Editing an antibody Fv against a DUF192 domain-containing protein

The target, a DUF192 domain-containing protein from Chengkuizengella (possibly one domain of it): MRVINQGNDVVIAKQVRSAHTFFSRLKGLMFKKHFFHDDALHITPCSQIHTYFMKFPIDVVYLNVDFKVVGIEQNLSPWKLGKKFKHVKSVIELPPGSVKKTGLNTGDTIYFKKN

The starting Fv: VH: EVKLHQSGAELVNPGASVKISCKAPGYNNTNYYFEWVKQRPGHGLEWIGEILLGDGETNYNEKFKDKATFTADTSSNTAYMQLSSLTSDDSAVYYCAKGAFRYWGQGTTVTVSS VL: DIELTQSPSSMYASLGERVTITCKASQDVYKGLNWFQQKPGKSPKTLIYHSNKLLDGVPSRFSGSGSGQDYSLIISSLEFEDMGIYYCLQNFEVPETFGGGTKLELK

In silico complex, binder last:
Amino acid sequence: MRVINQGNDVVIAKQVRSAHTFFSRLKGLMFKKHFFHDDALHITPCSQIHTYFMKFPIDVVYLNVDFKVVGIEQNLSPWKLGKKFKHVKSVIELPPGSVKKTGLNTGDTIYFKKN
Amino acid sequence: EVKLHQSGAELVNPGASVKISCKAPGYNNTNYYFEWVKQRPGHGLEWIGEILLGDGETNYNEKFKDKATFTADTSSNTAYMQLSSLTSDDSAVYYCAKGAFRYWGQGTTVTVSS
Amino acid sequence: DIELTQSPSSMYASLGERVTITCKASQDVYKGLNWFQQKPGKSPKTLIYHSNKLLDGVPSRFSGSGSGQDYSLIISSLEFEDMGIYYCLQNFEVPETFGGGTKLELK
């Protein structure tokens, strides 16, 4: 799957892995040194994340049920609890700097495309 | 009103190759896929494939993988499609597009002589 | 590959008439369905993206609807300038695929 900004069709991530299972959602990126091949992680369902046991910062994008961005945290350091935002149904974790590089903003809508 | 500029029409012999260029205006095209489409009378529109300008990652329609080769020049914001081993079936108008077809080129007519 | 079946293949319509063109996908495309207009000798022009989103500069008489496998393009009141060929495209899954087209002619 790739992640794309619906409004301007900028590619946010070329590949996104999904975490749907209890253990996949719990594990996330814990103990990793970096994203595997700079892929993104889509955690669903999810309303809040943490960076405990992580070894690198991340960009975090909070999505409602319609994949509208309702919150963003850029460059979230390891050993932090993510902010709470209203109406969050899933979260995308991205390599640090991805939000700035792609120009993604709160209020934008994203979509997935199968590779 | 972003428009893509494609190279001019080609008249070529069977068995030859052609290379079509597609230049985008502006900056920061690295996060966009450039799409390639074939149109023949009576066959509608066919998706040939795409290339991500920034890193050259490609996806081909299996039908065209032995026919078309994509390249990109990030510094000039230009995508290329090379068509090889041309036959009369390759005579068509070829379009490039960007941003999930939000922006189209003007088309390049390729005519393979019989 | 996802097949798109577009209906009708051609039609005649009068000025001011409501026109509906349909596109059926062989599987769910999750609103990854787009509509284009092509006039003779011109490049295709995007009208609708993501099933029902109108591209800026497209007249409000155009609308799109649908989800799952069934999608429609609607022209609420046909204008002379709307003559041409209409195509649907799914961009949910690679390879992207086009419908066969609908030729719209003035009665």

The site brought together the target's N-terminal stretch, M1 to K14, and its C-terminal tail, Y111 to N115. The heavy chain lay along N8 to V11 and formed salt bridges with R2, D9, K14 and K113, while the light chain met M1, Q6 and the tail. Heavy- and light-chain residues carry the prefixes H: and L:, target residues carry none, and numbering is sequential along each chain. All structures and binding outcomes here were predicted, not measured. Each mutant was built on, and compared with, the incumbent, the best design up to that point.

1. When H:A100V, L:K53V, L:F92L and L:E93G were applied, predicted binding dropped sharply. The mutant could not be placed reliably on the target. In CDR-L3, L:F92 had rested against M1 and K114, and L:E93 had formed a salt bridge with K114. Shrinking one and deleting the other's charge plausibly loosened the hold on the tail, though the edits beside D9 (H:A100V) and Q6 (L:K53V) may have contributed.

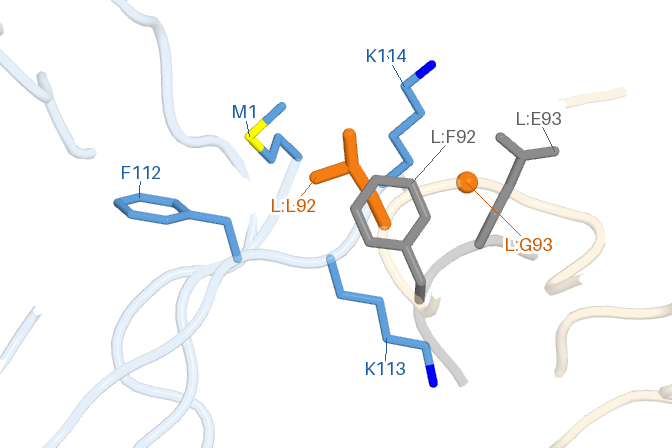
L:F92L and L:E93G near M1, F112, K113 and K114, with old side chains gray, new ones orange and target residues blue. Dashes in these pictures mark polar contacts in a single prediction; the description keeps to bonds found in a majority of the models.

2. The computed affinity of the H:Y33F, L:K53R mutant declined steeply relative to the incumbent. No dependable pose emerged. H:Y33 in CDR-H1 had lain against R2 and V11, whereas L:K53 in CDR-L2 only grazed Q6. Both edits were conservative, one removing a hydroxyl and the other keeping a charge, and the old contacts did not explain so large a loss.

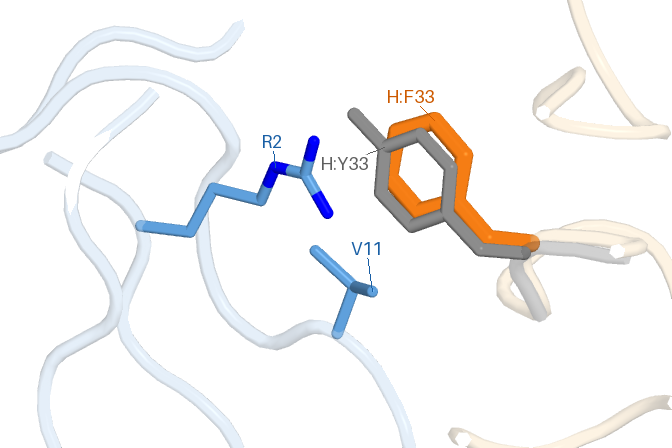
H:Y33F beside R2 and V11.

3. For H:N29M with L:F92W, the predicted verdict was improved binding. Position H:29 in CDR-H1 made no lasting contact as either residue. The tryptophan kept the phenylalanine's contacts with M1 and K114, including the main-chain hydrogen bond to K114, and extended to F112 and K113. Its broader ring was the likelier source of the gain, which came although H:A100 eased away from D9. Both edits were carried forward.

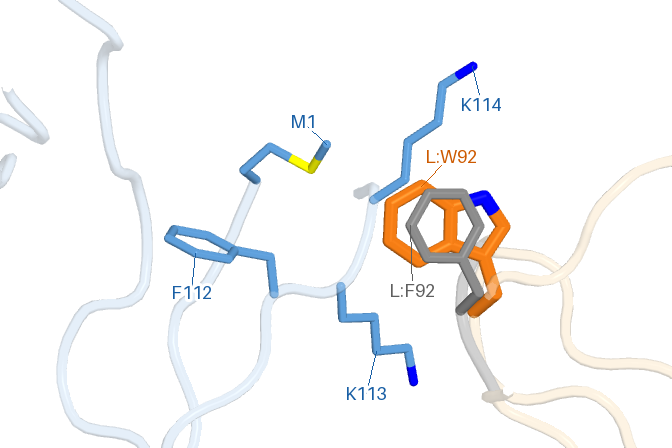
L:F92W among M1, F112, K113 and K114.

4. Combining H:L52N, H:E57Q, L:W92Q and L:E96V gave a predicted impairment. L:Q92 hydrogen-bonded to the backbone of F112 but lacked the ring's broad contact. L:V96 gave up the salt bridge to K113, although L:N91 picked up a hydrogen bond to that lysine. In CDR-H2, H:N52 only brushed K14, where leucine had fitted snugly, and position H:57 remained marginal. The new hydrogen bonds apparently did not repay the lost packing and charge pairing.

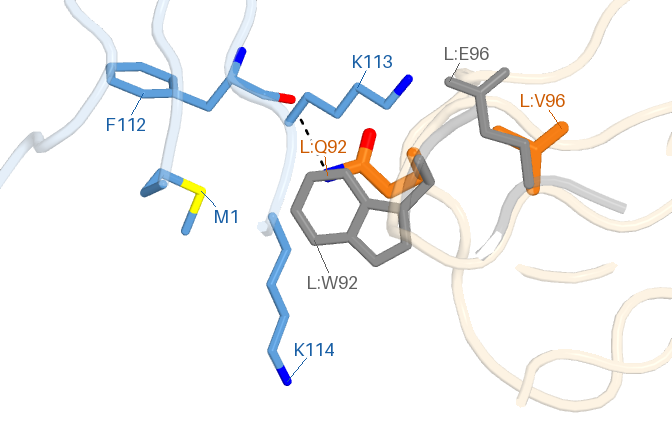
L:W92Q and L:E96V near M1, F112, K113 and K114.

5. With H:N59Q and H:R102M introduced, modelled affinity fell heavily. The complex had no trustworthy pose. H:N59 in CDR-H2 had only skimmed R2, but H:R102 in CDR-H3 had paired with D9 and hydrogen-bonded to the backbone of Q6 and G7. Methionine offers length without charge or hydrogen-bond donors, making it the more obvious suspect.

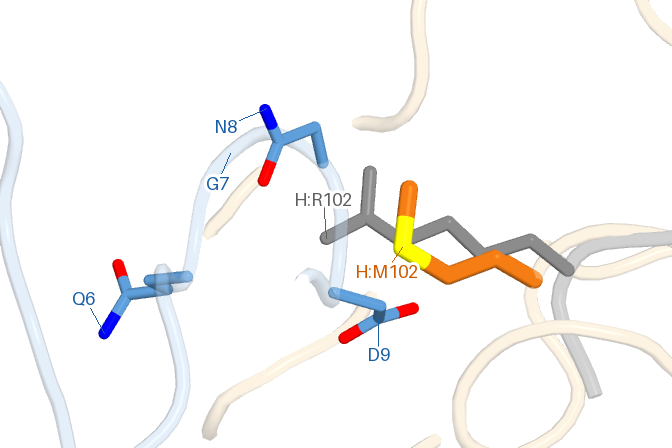
H:R102M beside Q6, G7, N8 and D9.

6. Set against H:Y33L, H:L52I, L:N91D and L:V94D, the incumbent was predicted to be much the better binder. The mutant found no convincing placement. It had lost the aromatic ring over R2 and V11, changed the branching beside K14, and put acids where L:N91 skirted Y111 and K113 and L:V94 met N115. Even near lysines, carboxylates can be costly to bury, but the blame could not be divided.

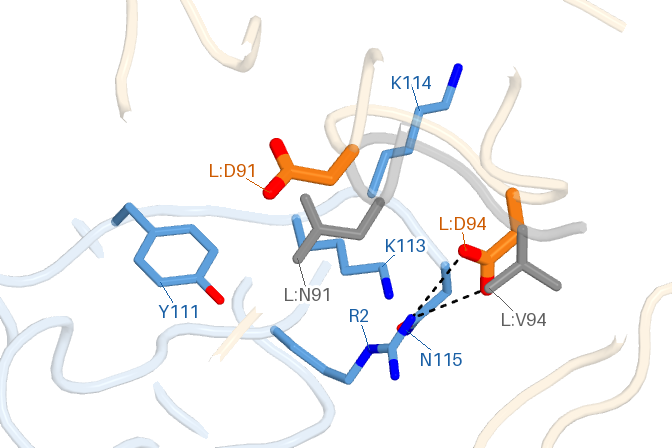
L:V94D and L:N91D near R2, Y111, K113, K114 and N115.

7. When H:Y32W, H:G99D, H:A100V and L:H50K were applied, predicted binding went far down. No reliable pose was obtained. H:Y32 had covered D9 and V10, and L:H50 in CDR-L2 had hydrogen-bonded to Q6. The CDR-H3 edits added an acid and extra bulk beside the acidic D9, so repulsion and crowding were both plausible.

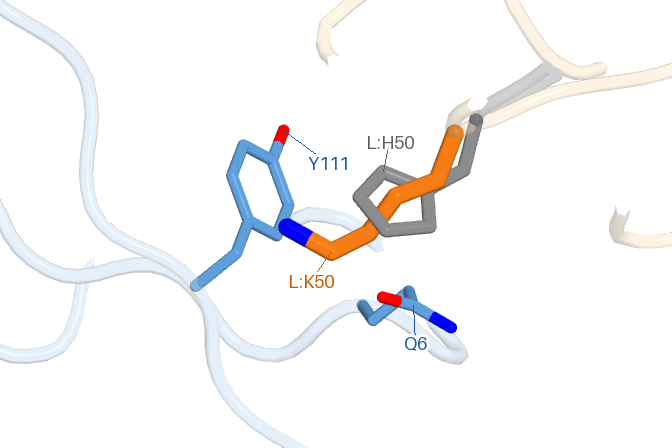
L:H50K near Q6 and Y111.

8. In silico, the affinity of the H:A100G, L:E96D mutant improved over the incumbent. The shorter L:D96 kept the salt bridge to K113 without pressing against the lysine, and H:G100, like the alanine, lightly touched D9 and Y111. H:R102 also lost its packing against D9 while retaining the charge pair. No added contact explained the gain, though smaller side chains may have eased the fit. Both edits were kept.

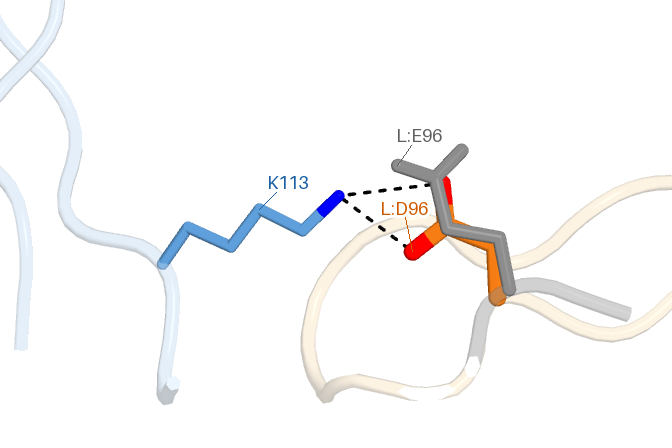
L:E96D beside K113.

9. For H:N59Q with L:D96Y, the computed verdict was much weaker binding. The tyrosine lay against K113 and hydrogen-bonded to it, but the salt bridge was gone, and H:Q59 merely grazed R2 and N115. The surroundings shifted too: L:V94 lost its backbone bond to K114, L:W92 left F112, H:R102 released G7, and H:D55 came close to the like-charged D38. New hydrogen bonds from H:Y33 to R2 and H:G100 to D9 did not compensate. A bulky neutral ring seemed a poor substitute for the acid.

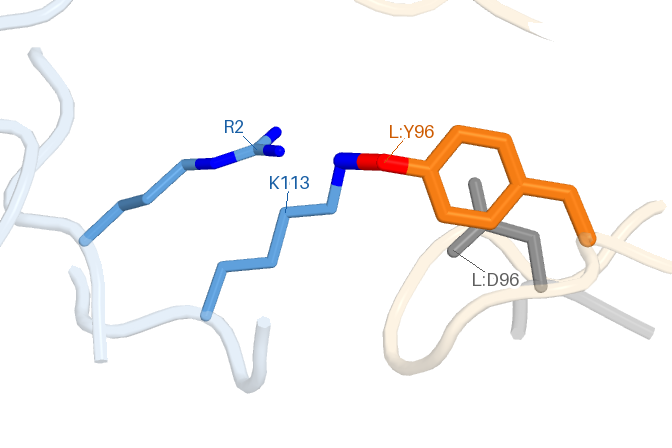
L:D96Y near R2 and K113.

10. Pairing H:N31I with L:E93W gave a severe predicted impairment. The pose became uncertain. H:N31 in CDR-H1 had nestled against V10, bonded main chain to main chain with V11, and hydrogen-bonded to the backbone of K101. Isoleucine has no polar side chain for that last bond, and tryptophan cannot replace the L:E93 salt bridge to K114. Either loss could have mattered.

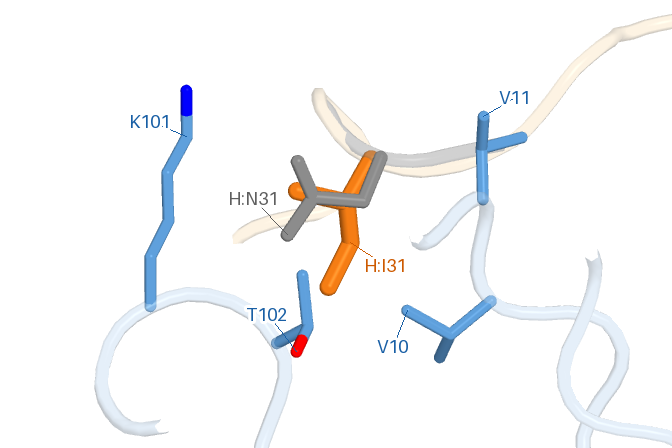
H:N31I near V10, V11, K101 and T102.

11. With H:Y33D and H:D55E introduced, predicted affinity fell a long way. There was no credible pose to inspect. An acid near R2 might look attractive, but it removed the ring that also covered V11, while H:D55E only lengthened an acid paired with K14. Phenylalanine, leucine and aspartate at H:33 had now all accompanied large losses, suggesting a need for tyrosine itself, although none was tested alone.

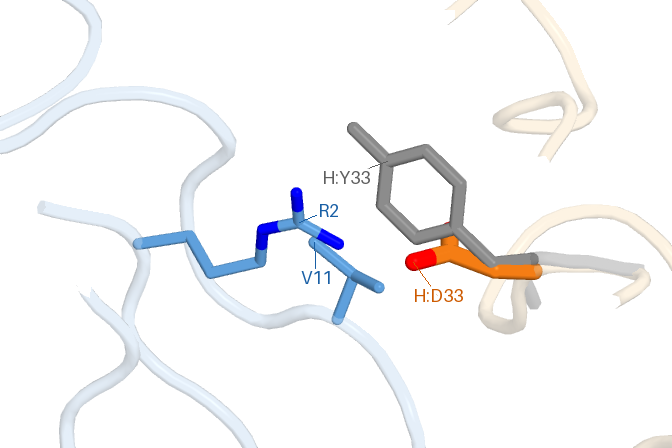
H:Y33D beside R2 and V11, with the mutant laid onto the earlier design's pose.

12. Against H:D55T with H:R102G, the incumbent was the far stronger predicted binder. Threonine lost the salt bridge to K14, although H:E57 settled against that lysine. Glycine gave up both the D9 salt bridge and the backbone bonds to Q6 and G7. Together with the methionine mutant, this pointed to a need for positive charge at H:102.

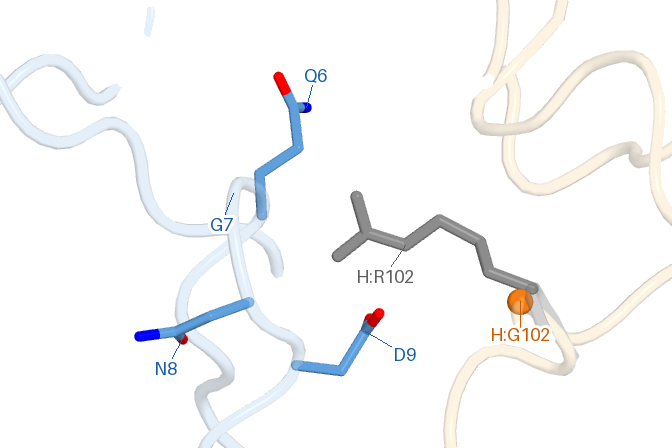
H:R102G beside Q6, G7, N8 and D9.

13. When H:Y32H and H:G99R were applied, modelled binding went down. The arginine lay along N8 and D9 and hydrogen-bonded to the backbone of G7 and N8, and H:G100 gained a bond to D9. However, H:H32 kept V10 but not D9, and H:N31 lost its hold on V10 and K101. The new CDR-H3 contacts seemed to come at the expense of CDR-H1.

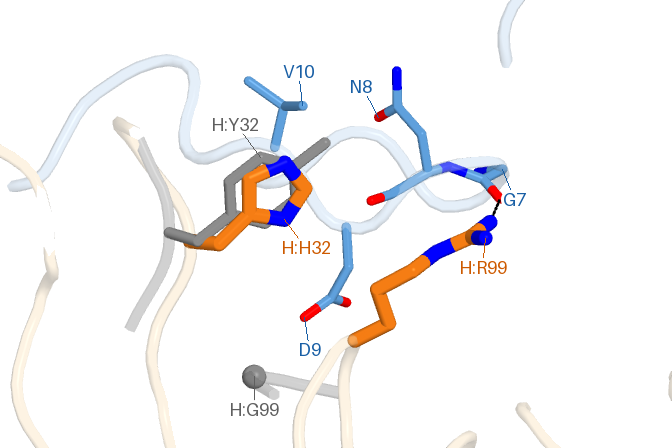
H:Y32H and H:G99R along G7, N8, D9 and V10.

14. The computed affinity of the H:D55S, L:V94I mutant was on par with the incumbent. Isoleucine preserved the backbone bond to K114 and the contact with N115. Serine lost the K14 salt bridge, with H:E57 again moving against the lysine. That bridge therefore looked dispensable, which pointed further to H:R102G as the main cost in mutant 12. Neither edit was kept.

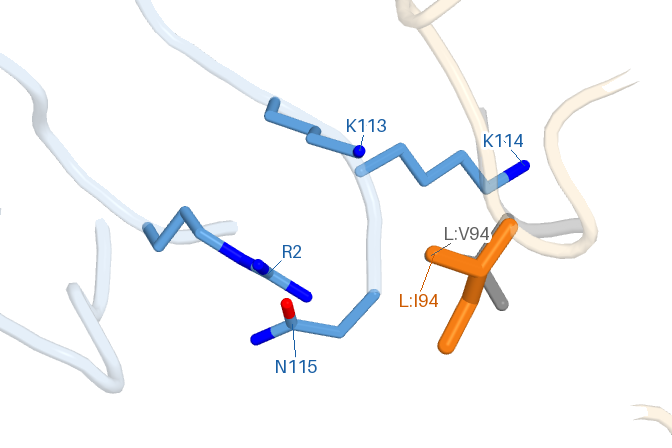
L:V94I near R2, K113, K114 and N115.

15. For H:G99N with L:K53L, the predicted verdict was weaker binding. The asparagine gained a hydrogen bond to the backbone of N8, and leucine rested on Q6 as lysine had, so the contacts did not account for the decline. Every replacement of H:G99 had come in a losing mutant, perhaps because the loop needed glycine's flexibility.

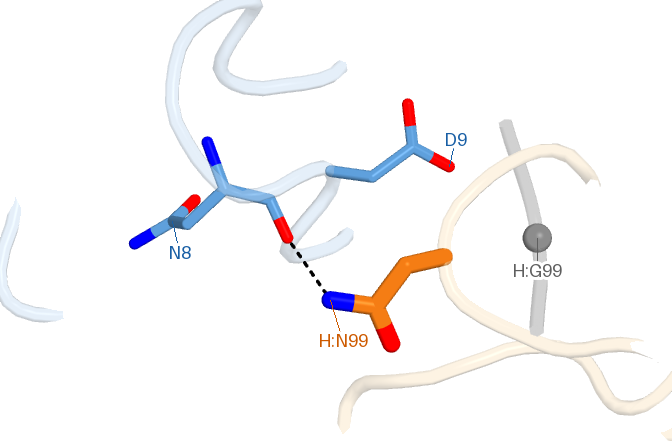
H:G99N beside N8 and D9.

16. Combining H:L52F, H:L53H, H:E57D and H:R102K gave a predicted improvement. H:F52 kept the contact with K14 and reached V11 as well, H:D57 maintained a salt bridge to K14, and H:H53 stayed clear of the target. H:K102 lost the bond to G7 but retained the one to Q6 and the D9 salt bridge. The added aromatic surface was a reasonable explanation, though it was not isolated. All four edits were carried forward.

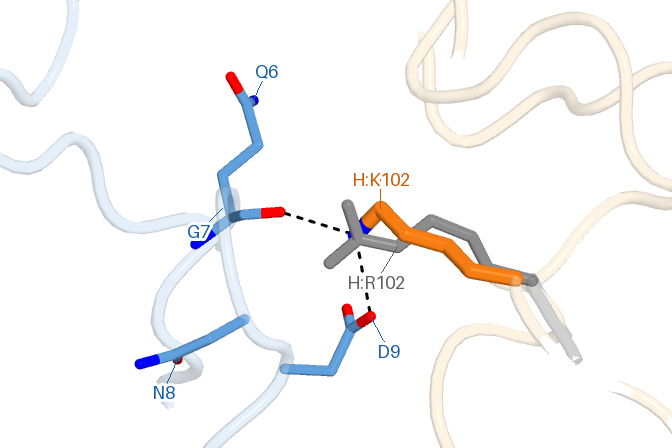
H:R102K beside Q6, G7, N8 and D9.

17. With H:G100I and L:V94S introduced, predicted affinity fell. Serine kept the backbone bond to K114 but lost the contact with N115. H:I100 and H:K102 both pressed against D9, and L:N91 gained a bond to K113. Placing a greasy side chain against a carboxylate may have cost more than those contacts returned, as may the loss of valine's packing.

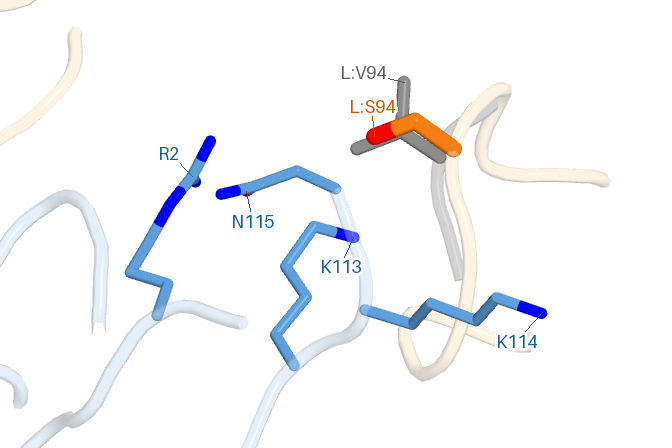
L:V94S near R2, K113, K114 and N115.

18. Compared with H:G100K plus L:D96E, the incumbent was predicted to bind far better. H:K100 formed a new salt bridge with D9, against which H:K102 now also packed, and L:E96 paired with K113 as it had originally. These favorable-looking contacts did not explain the loss. Two lysines may have crowded D9, and the mutant also abandoned both small residues gained in mutant 8.

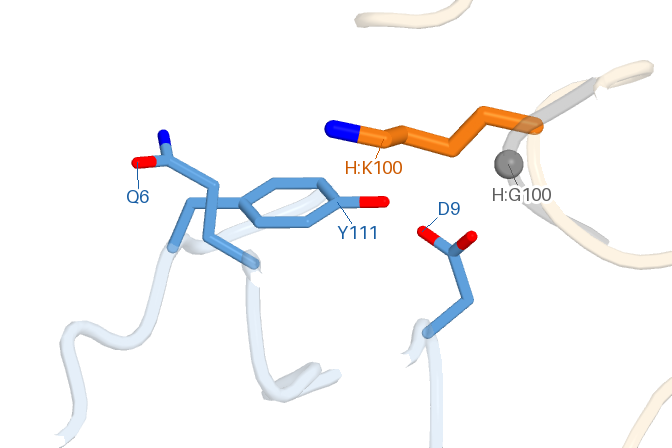
H:G100K near Q6, D9 and Y111.

The best design was mutant 16, which had a confidently modelled interface and was predicted to bind far better than the start. It carried H:N29M, H:L52F, H:L53H, H:E57D, H:A100G, H:R102K, L:F92W and L:E96D.

Its sequence: VH: EVKLHQSGAELVNPGASVKISCKAPGYNMTNYYFEWVKQRPGHGLEWIGEIFHGDGDTNYNEKFKDKATFTADTSSNTAYMQLSSLTSDDSAVYYCAKGGFKYWGQGTTVTVSS VL: DIELTQSPSSMYASLGERVTITCKASQDVYKGLNWFQQKPGKSPKTLIYHSNKLLDGVPSRFSGSGSGQDYSLIISSLEFEDMGIYYCLQNWEVPDTFGGGTKLELK

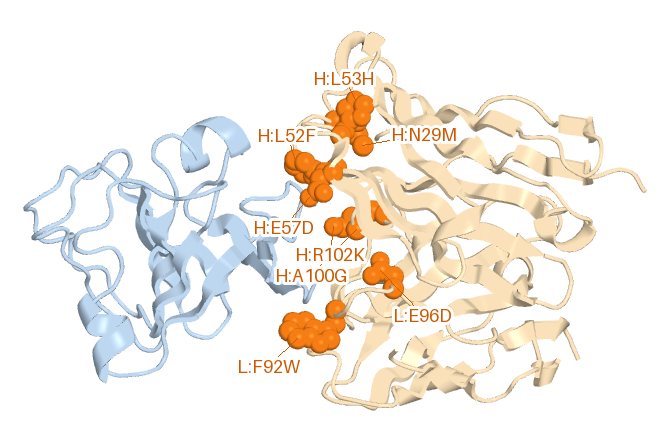
The whole final complex, with the target pale blue, the binder pale orange and side chains that differ from the start as orange spheres.

Because edits always came in groups, the lessons for single positions remain inferences. The predictions favored a binder that answered the target's charges: lysine or arginine at H:102 for D9, and acids at L:96 for K113, L:93 for K114, H:50 for R2 and H:57 for K14, with the second K14 partner, H:D55, apparently optional. They also favored aromatic cover, with tryptophan at L:92 across M1 and the tail, phenylalanine at H:52 over V11 and K14, and tyrosines at H:32 and H:33 along R2 and D9 to V11. H:N31 and L:H50 supplied hydrogen bonds, and valine or isoleucine at L:94 suited N115.

The predictions disfavored replacing H:Y33, removing the charge at H:102, L:93 or L:96, and putting bulk at H:99 or H:100. Those two positions beside D9 did best as glycines, even when larger residues offered an extra hydrogen bond or salt bridge.